Engineer: The target is a helix-turn-helix transcriptional regulator from Actinomycetes. Its site mixes charged helices, hydrophobic side chains and a strand edge, so a nanobody must cover greasy surface while satisfying the polar groups beside it.

Target sequence: MGDLERRRLREAGELRVLAHPLRIRIVQVLHELGSATATEVAEKVDESPANCSWHLRQLAKHGFVEETGERKGRQRPWRPVNAFLEWGRPDEAGDVAAAGDELNSALLEHEVGGLRSWLAWRRTDPPEWQDAADFTQCVTWMTADELAEANAEIQRVLMRYQGRTADPGGRPEGVRRVRMFAWAVPAAPTTRAERTTRAERTTRAERTTRAERTTRAESP

Starting nanobody: EVQVVESGGGLVQPGGSLRLSCAASGFTFGRDLKYLGWYRQAPGNQHERVAIILSSGSTFYPDSVKGRFTISRDNAKNTGYLQMNSLKSEDTAVYYCATKLKGSSLYVGPYWGQGTQVTVSS

This is the structural model for those sequences.
């Protein structure tokens, strides 16, 4: 089984090109349509063809989209460059990290927008799709290792059907494009006073017995 | 270019042992690794995770292999391992190493190797 090509984004400029709301929408539309002219994209995103053409050229400058070799009238359609994207490795510079945060924020807003849209129209879907869709939260207590293991498992679930993206012919009957988005992150720390009070009680108890015992090296 | 390559598969009798290796290139375990996992797939089935080792060194196993399989890694050799003992016929599958790197990603899971066949039969 071949994977789609992976691409590591290493430059702040290429991250910021993608961290633009209209350009994210344009790329999304191209993925939905497979290919489209600037005029067809403009109709979908409710913008002028000239503005969409300019944004398509900015995306193309950094390799996120490309013109096809075919003509459709006087225009050549655009298509997305199908690549898995990575950024934010530990060896990257501070401005690259800042640009990565901007991209993360823009992608979050795009996904939240999709969820809001679904909430607005979901009751018009067929019953089987209404029943299959879900919106769930869980707040609980975990160690860092438990959270890391849980996130690995969540990622496996999200990626289970990823091979269908590159294999339209292998898709079963009745499929529909589905958005899956998940996060599992620590909650913000408790208040400083609450943390201090608990730490003082724990430290006092452990100080009483510490003559024979080791300290908690990894505790905050 | 990030790559992982599995080796060490083969034919073994029930009750036997095998040690699989996962050689990584294009990144370093000590700096870059978020986790390394071993997965298996028998024909007609979905991938099943059989072991995972985190950057912290902590390991997790499903009940089906707990006590029989041991995941480990050697950061100096940039290599992960799966020691499989007391093998059963139901362990027959293609085994894949998968590594996830630290950082953000879009539409991408871990890096997968090509797989190595393990066959347990008498």
């Amino acid at each position: 089984m071949g994977d789609l090509e992976r691409r590591r984004l290493r430059e702040a400029g290429e991250l910021r090109v993608l961290a633009h709301p209209l350009r994210i929408r344009i790329v999304q539309v191209l993925h939905e349509l497979g290919s489209a002219t600037a005029t067809e994209v403009a109709e979908k995103v409710d913008e002028s063809p000239a503005n969409c053409s300019w944004h398509l050229r900015q995306l193309a400058k950094h390799g996120f989209v490309e013109e096809t070799g075919e003509r459709k009238g006087r225009q050549r359609p655009w298509r997305p460059v199908n690549a898995f994207l990575e950024w934010g490795r530990p060896d990257e510079a501070g401005d690259v990290a800042a640009a990565g945060d901007e991209l993360n924020s823009a992608l979050l807003e795009h996904e939240v927008g999709g969820l809001r849209s679904w909430l607005a129209w979901r009751r018009t879907d067929p019953p089987e799709w209404q029943d299959a869709a879900d919106f769930t939260q869980c707040v609980t207590w975990m160690t860092a290792d438990e959270l890391a293991e849980a996130n690995a498992e969540i990622q496996r679930v999200l990626m289970r059907y990823q091979g269908r993206t590159a294999d339209p012919g292998g898709r079963p009957e009745g499929v529909r494009r589905v958005r899956m988005f998940a996060w599992a992150v620590p909650a913000a720390p408790t208040t400083r006073a609450e943390r201090t009070t608990r730490a003082e009680r724990t430290t006092r108890a452990e100080r009483t017995t510490r003559a024979e015992r080791t300290t908690r090296a990894e505790s905050p | 270019e990030v790559q992982v390559v599995e080796s060490g598969g083969g034919l073994v009798q029930p009750g036997g042992s095998l040690r699989l290796s996962c050689a990584a290139s294009g990144f370093t375990f000590g700096r870059d690794l978020k986790y390394l996992g071993w997965y298996r797939q028998a024909p007609g089935n979905q991938h099943e995770r059989v072991a995972i080792i985190l950057s912290s060194g902590s390991t997790f196993y499903p009940d089906s292999v707990k006590g029989r399989f041991t995941i480990s890694r050697d950061n100096a050799k940039n290599t992960g391992y799966l020691q499989m003992n007391s093998l059963k016929s139901e362990d027959t599958a293609v085994y894949y190493c998968a590594t996830k790197l630290k950082g953000s990603s879009l539409y991408v899971g871990p890096y997968w190797g090509q797989g190595t066949q393990v066959t347990v039969s008498s």

Analyst: The structures and binding effects may be plausible, but all are computed rather than measured. Numbering is sequential along each chain. Initially, the binder's CDR3 pairs with the backbone of target Leu85 and Trp87, while its CDR2 and framework meet the helix carrying target Asp145 and Glu149.

Engineer: What does binder Ser104 to Phe do in CDR3?

Analyst: It is favored by the calculation and becomes the working design. Both side chains rest against target Trp87, and the backbone bond persists. Phe trades a hydrogen bond to target Asn104 for packing against it, which may account for the gain.

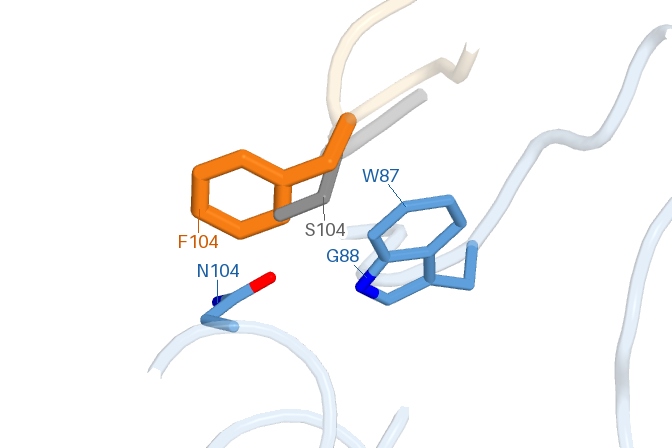
Binder Ser104 to Phe, old side chain gray and new orange, with target Trp87, Gly88 and Asn104 in blue. Throughout, dashed lines are the polar contacts of just the one model drawn; the text goes by what most predictions agree on, which may be fewer bonds.

Engineer: And Ser56 to Gln in CDR2, with Lys100 to Arg in CDR3?

Analyst: That mutant is inferior by the score and is dropped. Arg adds a hydrogen bond to target Gln155, which Lys lay against, but binder Val108 loses its own bond there. Gln56 gives up serine's hydrogen bond to target Asp145, perhaps because it is too long. Either substitution could be responsible.

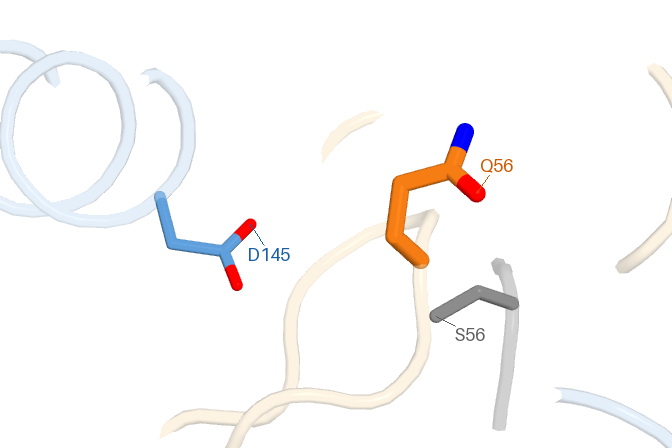
Binder Ser56 to Gln beside target Asp145.

Engineer: What about Ile52 to Asn in CDR2, with Phe104 to Asn?

Analyst: The calculation disfavors the pair, so Ile and Phe stay. Position 52 goes from grazing target Glu149 to hydrogen bonding with it, but position 104 stops packing against target Asn104. Binder Arg49 and Phe60 also lose some contact with the acidic helix, and the new bond apparently cannot compensate.

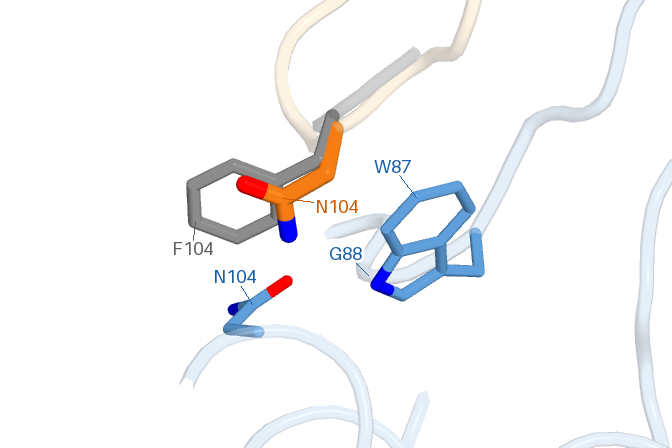
Binder Phe104 to Asn near target Trp87, Gly88 and Asn104.

Engineer: Suppose we change Tyr35 to Leu in CDR1 and Leu101 to Glu in CDR3?

Analyst: The result is inferior by the score, and neither is kept. Leu35 scarcely reaches target Ala152, where the ring rested. Leu101 made little contact, whereas Glu forms salt bridges with target Arg8 and Arg89 but approaches the like-charged target Glu86. The binder also shifts, which makes the cause hard to locate.

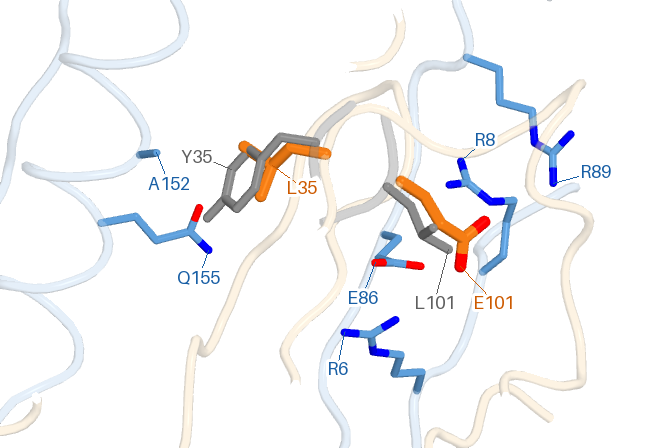
Binder Leu101 to Glu and Tyr35 to Leu, with target Arg8, Glu86, Arg89 and Ala152.

Engineer: How about Lys100 to Gln with Phe104 to Ser?

Analyst: They come out about level, so the working design stands. Gln replaces packing against target Gln155 with a hydrogen bond, and Ser makes the same trade at target Asn104. Their effects could be small or could cancel.

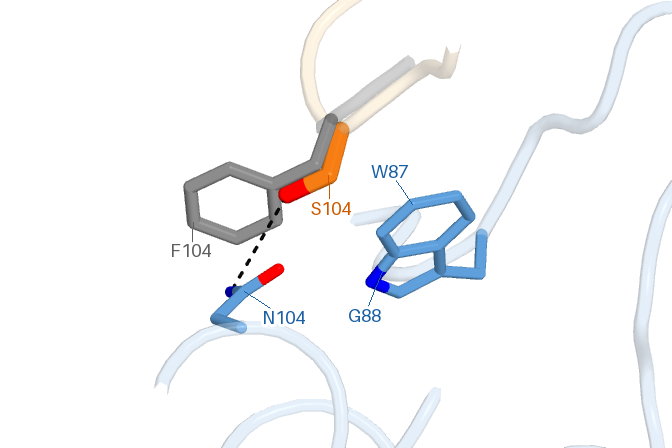
Binder Phe104 to Ser alongside target Trp87, Gly88 and Asn104.

Engineer: Within CDR3, what of Lys102 to Asn and Tyr111 to Ala?

Analyst: This mutant is disfavored by the calculation and set aside. Asn, like Lys, lies against target Pro90. Ala still meets target Arg6 but loses tyrosine's packing and hydrogen bond with target Glu86. That loss may matter, though contacts elsewhere rearrange too.

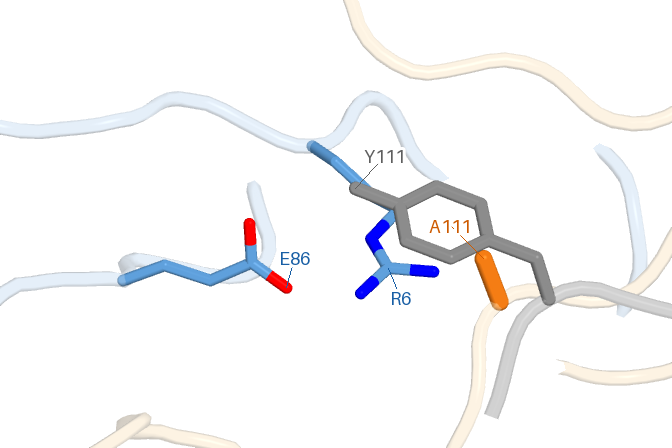
Binder Tyr111 to Ala with target Arg6 and Glu86.

Engineer: And Leu106 to Trp with Gly109 to Val, in the same loop?

Analyst: By the score it is superior, and both enter the working design. Leu touched target Leu85 and Trp87. Trp keeps those contacts and the backbone bond while reaching target Leu18, Ile24, Val27 and Leu107, a hydrophobic cluster that plausibly suits a large ring. Val exchanges glycine's backbone bond to target Arg6 for packing against it and target Phe84. This mutant alone cannot apportion the credit.

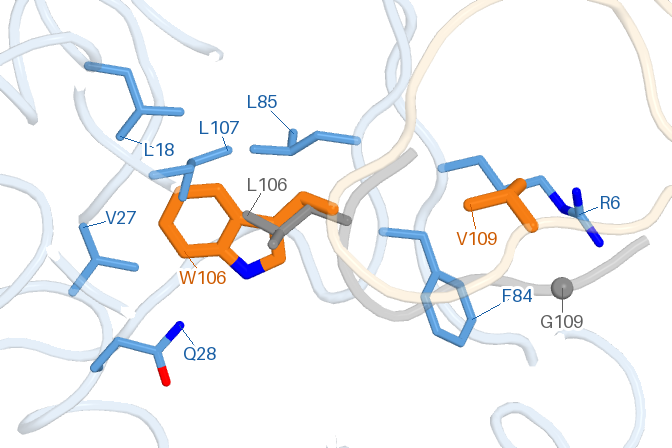
Binder Leu106 to Trp and Gly109 to Val among target Arg6, Leu18, Val27, Phe84, Leu85 and Leu107.

Engineer: What happens with Phe104 to Ser and Tyr111 to Asp?

Analyst: The calculation favors the combination, and both carry forward. Ser regains its hydrogen bond to target Asn104, surrendering the ring's packing there and on target Gly88. Position 111 leaves target Arg6 and Glu86 for target Met159, while binder Tyr107 gains contact with target His31. Since Phe was preferred earlier, Asp may drive the gain, but the loop has changed since then and the contacts give no clear explanation.

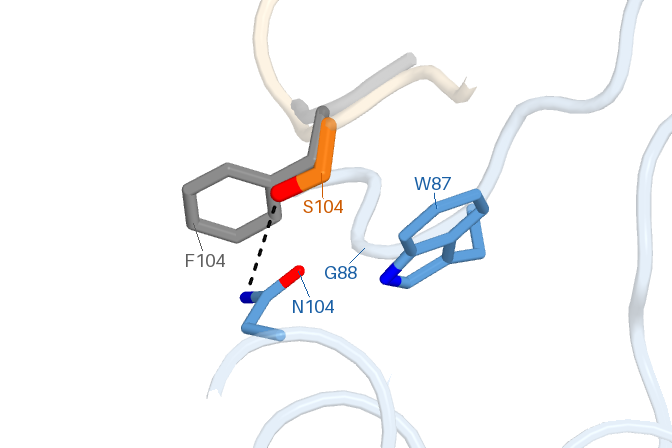
Binder Phe104 to Ser, shown with target Trp87, Gly88 and Asn104.

Engineer: What does Arg31 to Glu do in CDR1?

Analyst: It is far inferior by the score, so Arg remains. Arg lay against target Asp91, whereas Glu only brushes target Arg89. The binder shifts, and CDR3 loses contacts with target Leu18, His31 and Leu158. Reversing the charge near an aspartate may unsettle the whole arrangement.

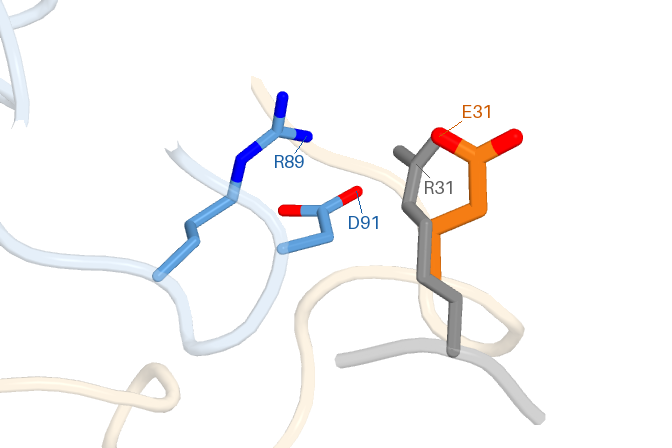
Binder Arg31 to Glu near target Arg89 and Asp91.

Engineer: And Lys100 to Arg by itself?

Analyst: That is disfavored by the calculation, and Lys stays. Lys packs against target Gln155, which Arg here hardly touches. With charge conserved, the likely issue is how the broader guanidinium group fits.

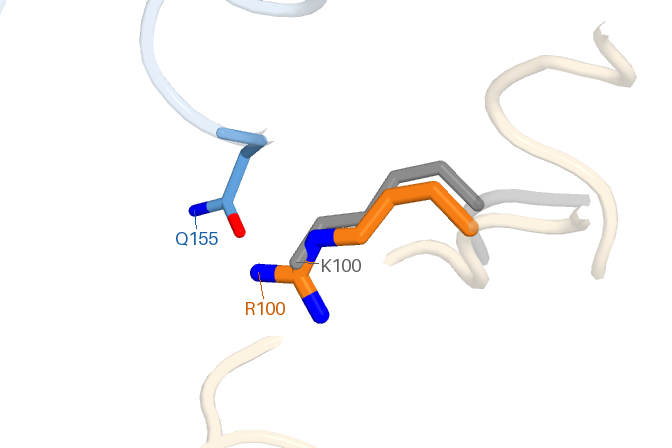
Binder Lys100 to Arg beside target Gln155.

Engineer: How does Val109 to Ala fare?

Analyst: The calculation strongly disfavors it, so Val is retained. Val's packing against target Arg6 gives way to glancing contacts with target Leu4, Phe84 and Met159. Binder Ser105 also loses target Glu86, and binder Val108 moves from target Leu158 to Phe84. Valine's branched bulk probably helps seat the loop.

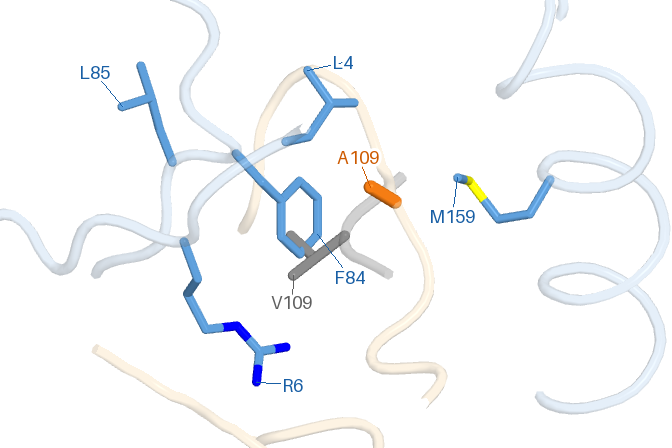
Binder Val109 to Ala amid target Leu4, Arg6, Phe84 and Met159.

Engineer: What about Tyr107 to Phe with Asp111 to Trp, both in CDR3?

Analyst: The score rates it inferior, and neither is adopted. Phe keeps target His31 but swaps target Phe84 for Val27 and Leu85. Trp meets target Arg6 instead of Met159, and binder Val108 loses target Leu158. Extra hydrophobicity seems insufficient here, though neither substitution is isolated.

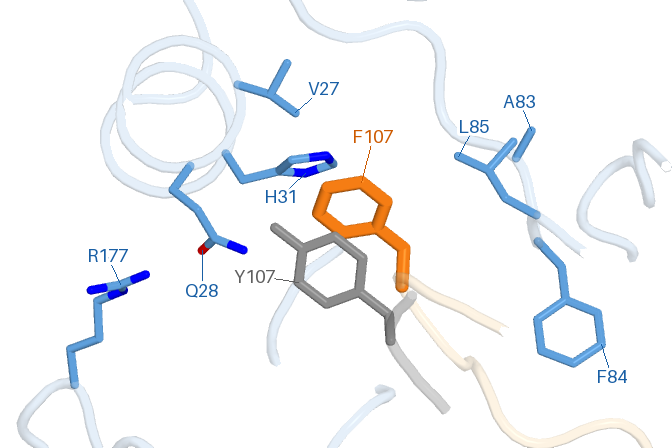
Binder Tyr107 to Phe with target Val27, His31, Phe84 and Leu85.

Engineer: And Gly103 to Tyr in CDR3?

Analyst: The score is essentially unchanged, and Gly stays. Gly only skimmed target Trp87, Gly88 and Arg89. Tyr hydrogen bonds to target Arg6 and rests on target Glu86, while binder Asp111 gains a salt bridge to that arginine. Binder Ser105 loses its contact with the glutamate, possibly offsetting these additions.

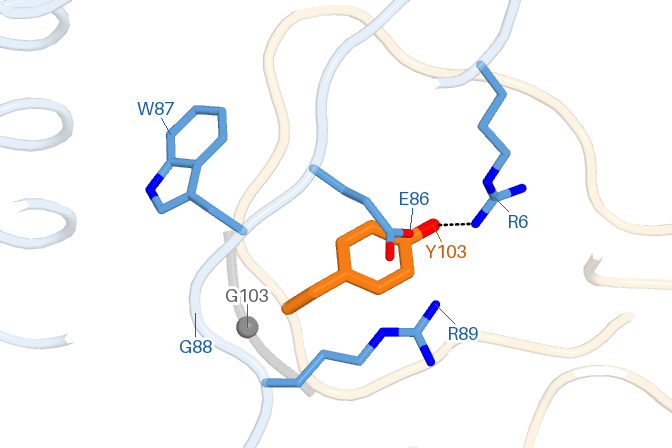
Binder Gly103 to Tyr near target Arg6, Glu86, Trp87 and Arg89.

Engineer: What of Ser104 to Gly with Tyr107 to Trp?

Analyst: That mutant is heavily disfavored by the calculation and discarded. Gly preserves the backbone bond to target Trp87 but loses the packing there and the hydrogen bond to target Asn104. Tyr sat against target His31 and Phe84, whereas Trp merely grazes target Ala83, Phe84 and Leu85, perhaps too bulky to settle. Both could contribute.

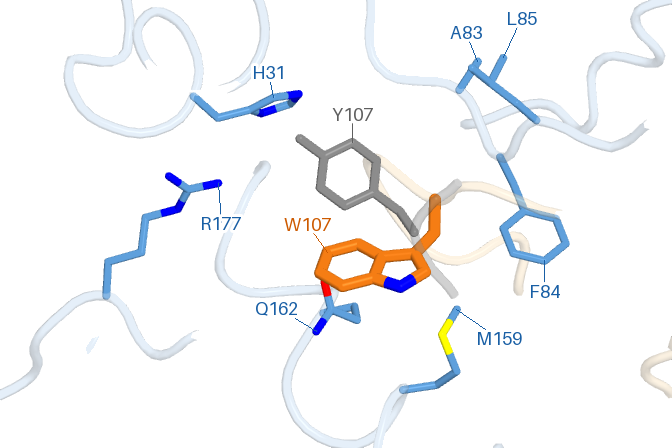
Binder Tyr107 to Trp with target His31, Ala83, Phe84 and Leu85.

Engineer: Which design is best overall?

Analyst: The one carrying Leu106 to Trp, Gly109 to Val and Tyr111 to Asp. It is far superior to the start by the score, with moderate confidence in its predicted interface.

Its sequence: EVQVVESGGGLVQPGGSLRLSCAASGFTFGRDLKYLGWYRQAPGNQHERVAIILSSGSTFYPDSVKGRFTISRDNAKNTGYLQMNSLKSEDTAVYYCATKLKGSSWYVVPDWGQGTQVTVSS

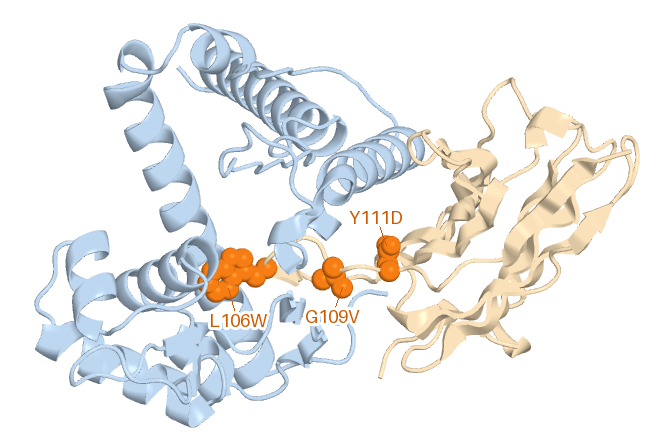
The final complex, target pale blue and binder pale orange, with side chains that differ from the start as orange spheres.

Engineer: So what does this target want from a binder?

Analyst: The predictions favor a CDR3 paired with the target's strand, with binder Trp106 in the hydrophobic cluster and branched Val109 against target Arg6. Single substitutions support binder Val109, a positive Arg31 near target Asp91, and a slender Lys100 against target Gln155. Support for binder Trp106, Tyr107, Asp111 and Tyr35 comes only from paired changes. Binder position 104 accommodates Ser or Phe, each engaging target Trp87 and Asn104. Along the acidic helix, the favored model keeps binder Ser56 and Ser58 hydrogen bonded to target Asp145, and binder Arg49 bridging target Glu149 and Glu153.

In the binder, the predictions argue against reversing the charge at 31, shrinking 109 or putting Arg at 100, and less certainly against Gly at 104 or Trp at 107. They do not reliably reward a new hydrogen bond or salt bridge when existing packing is lost.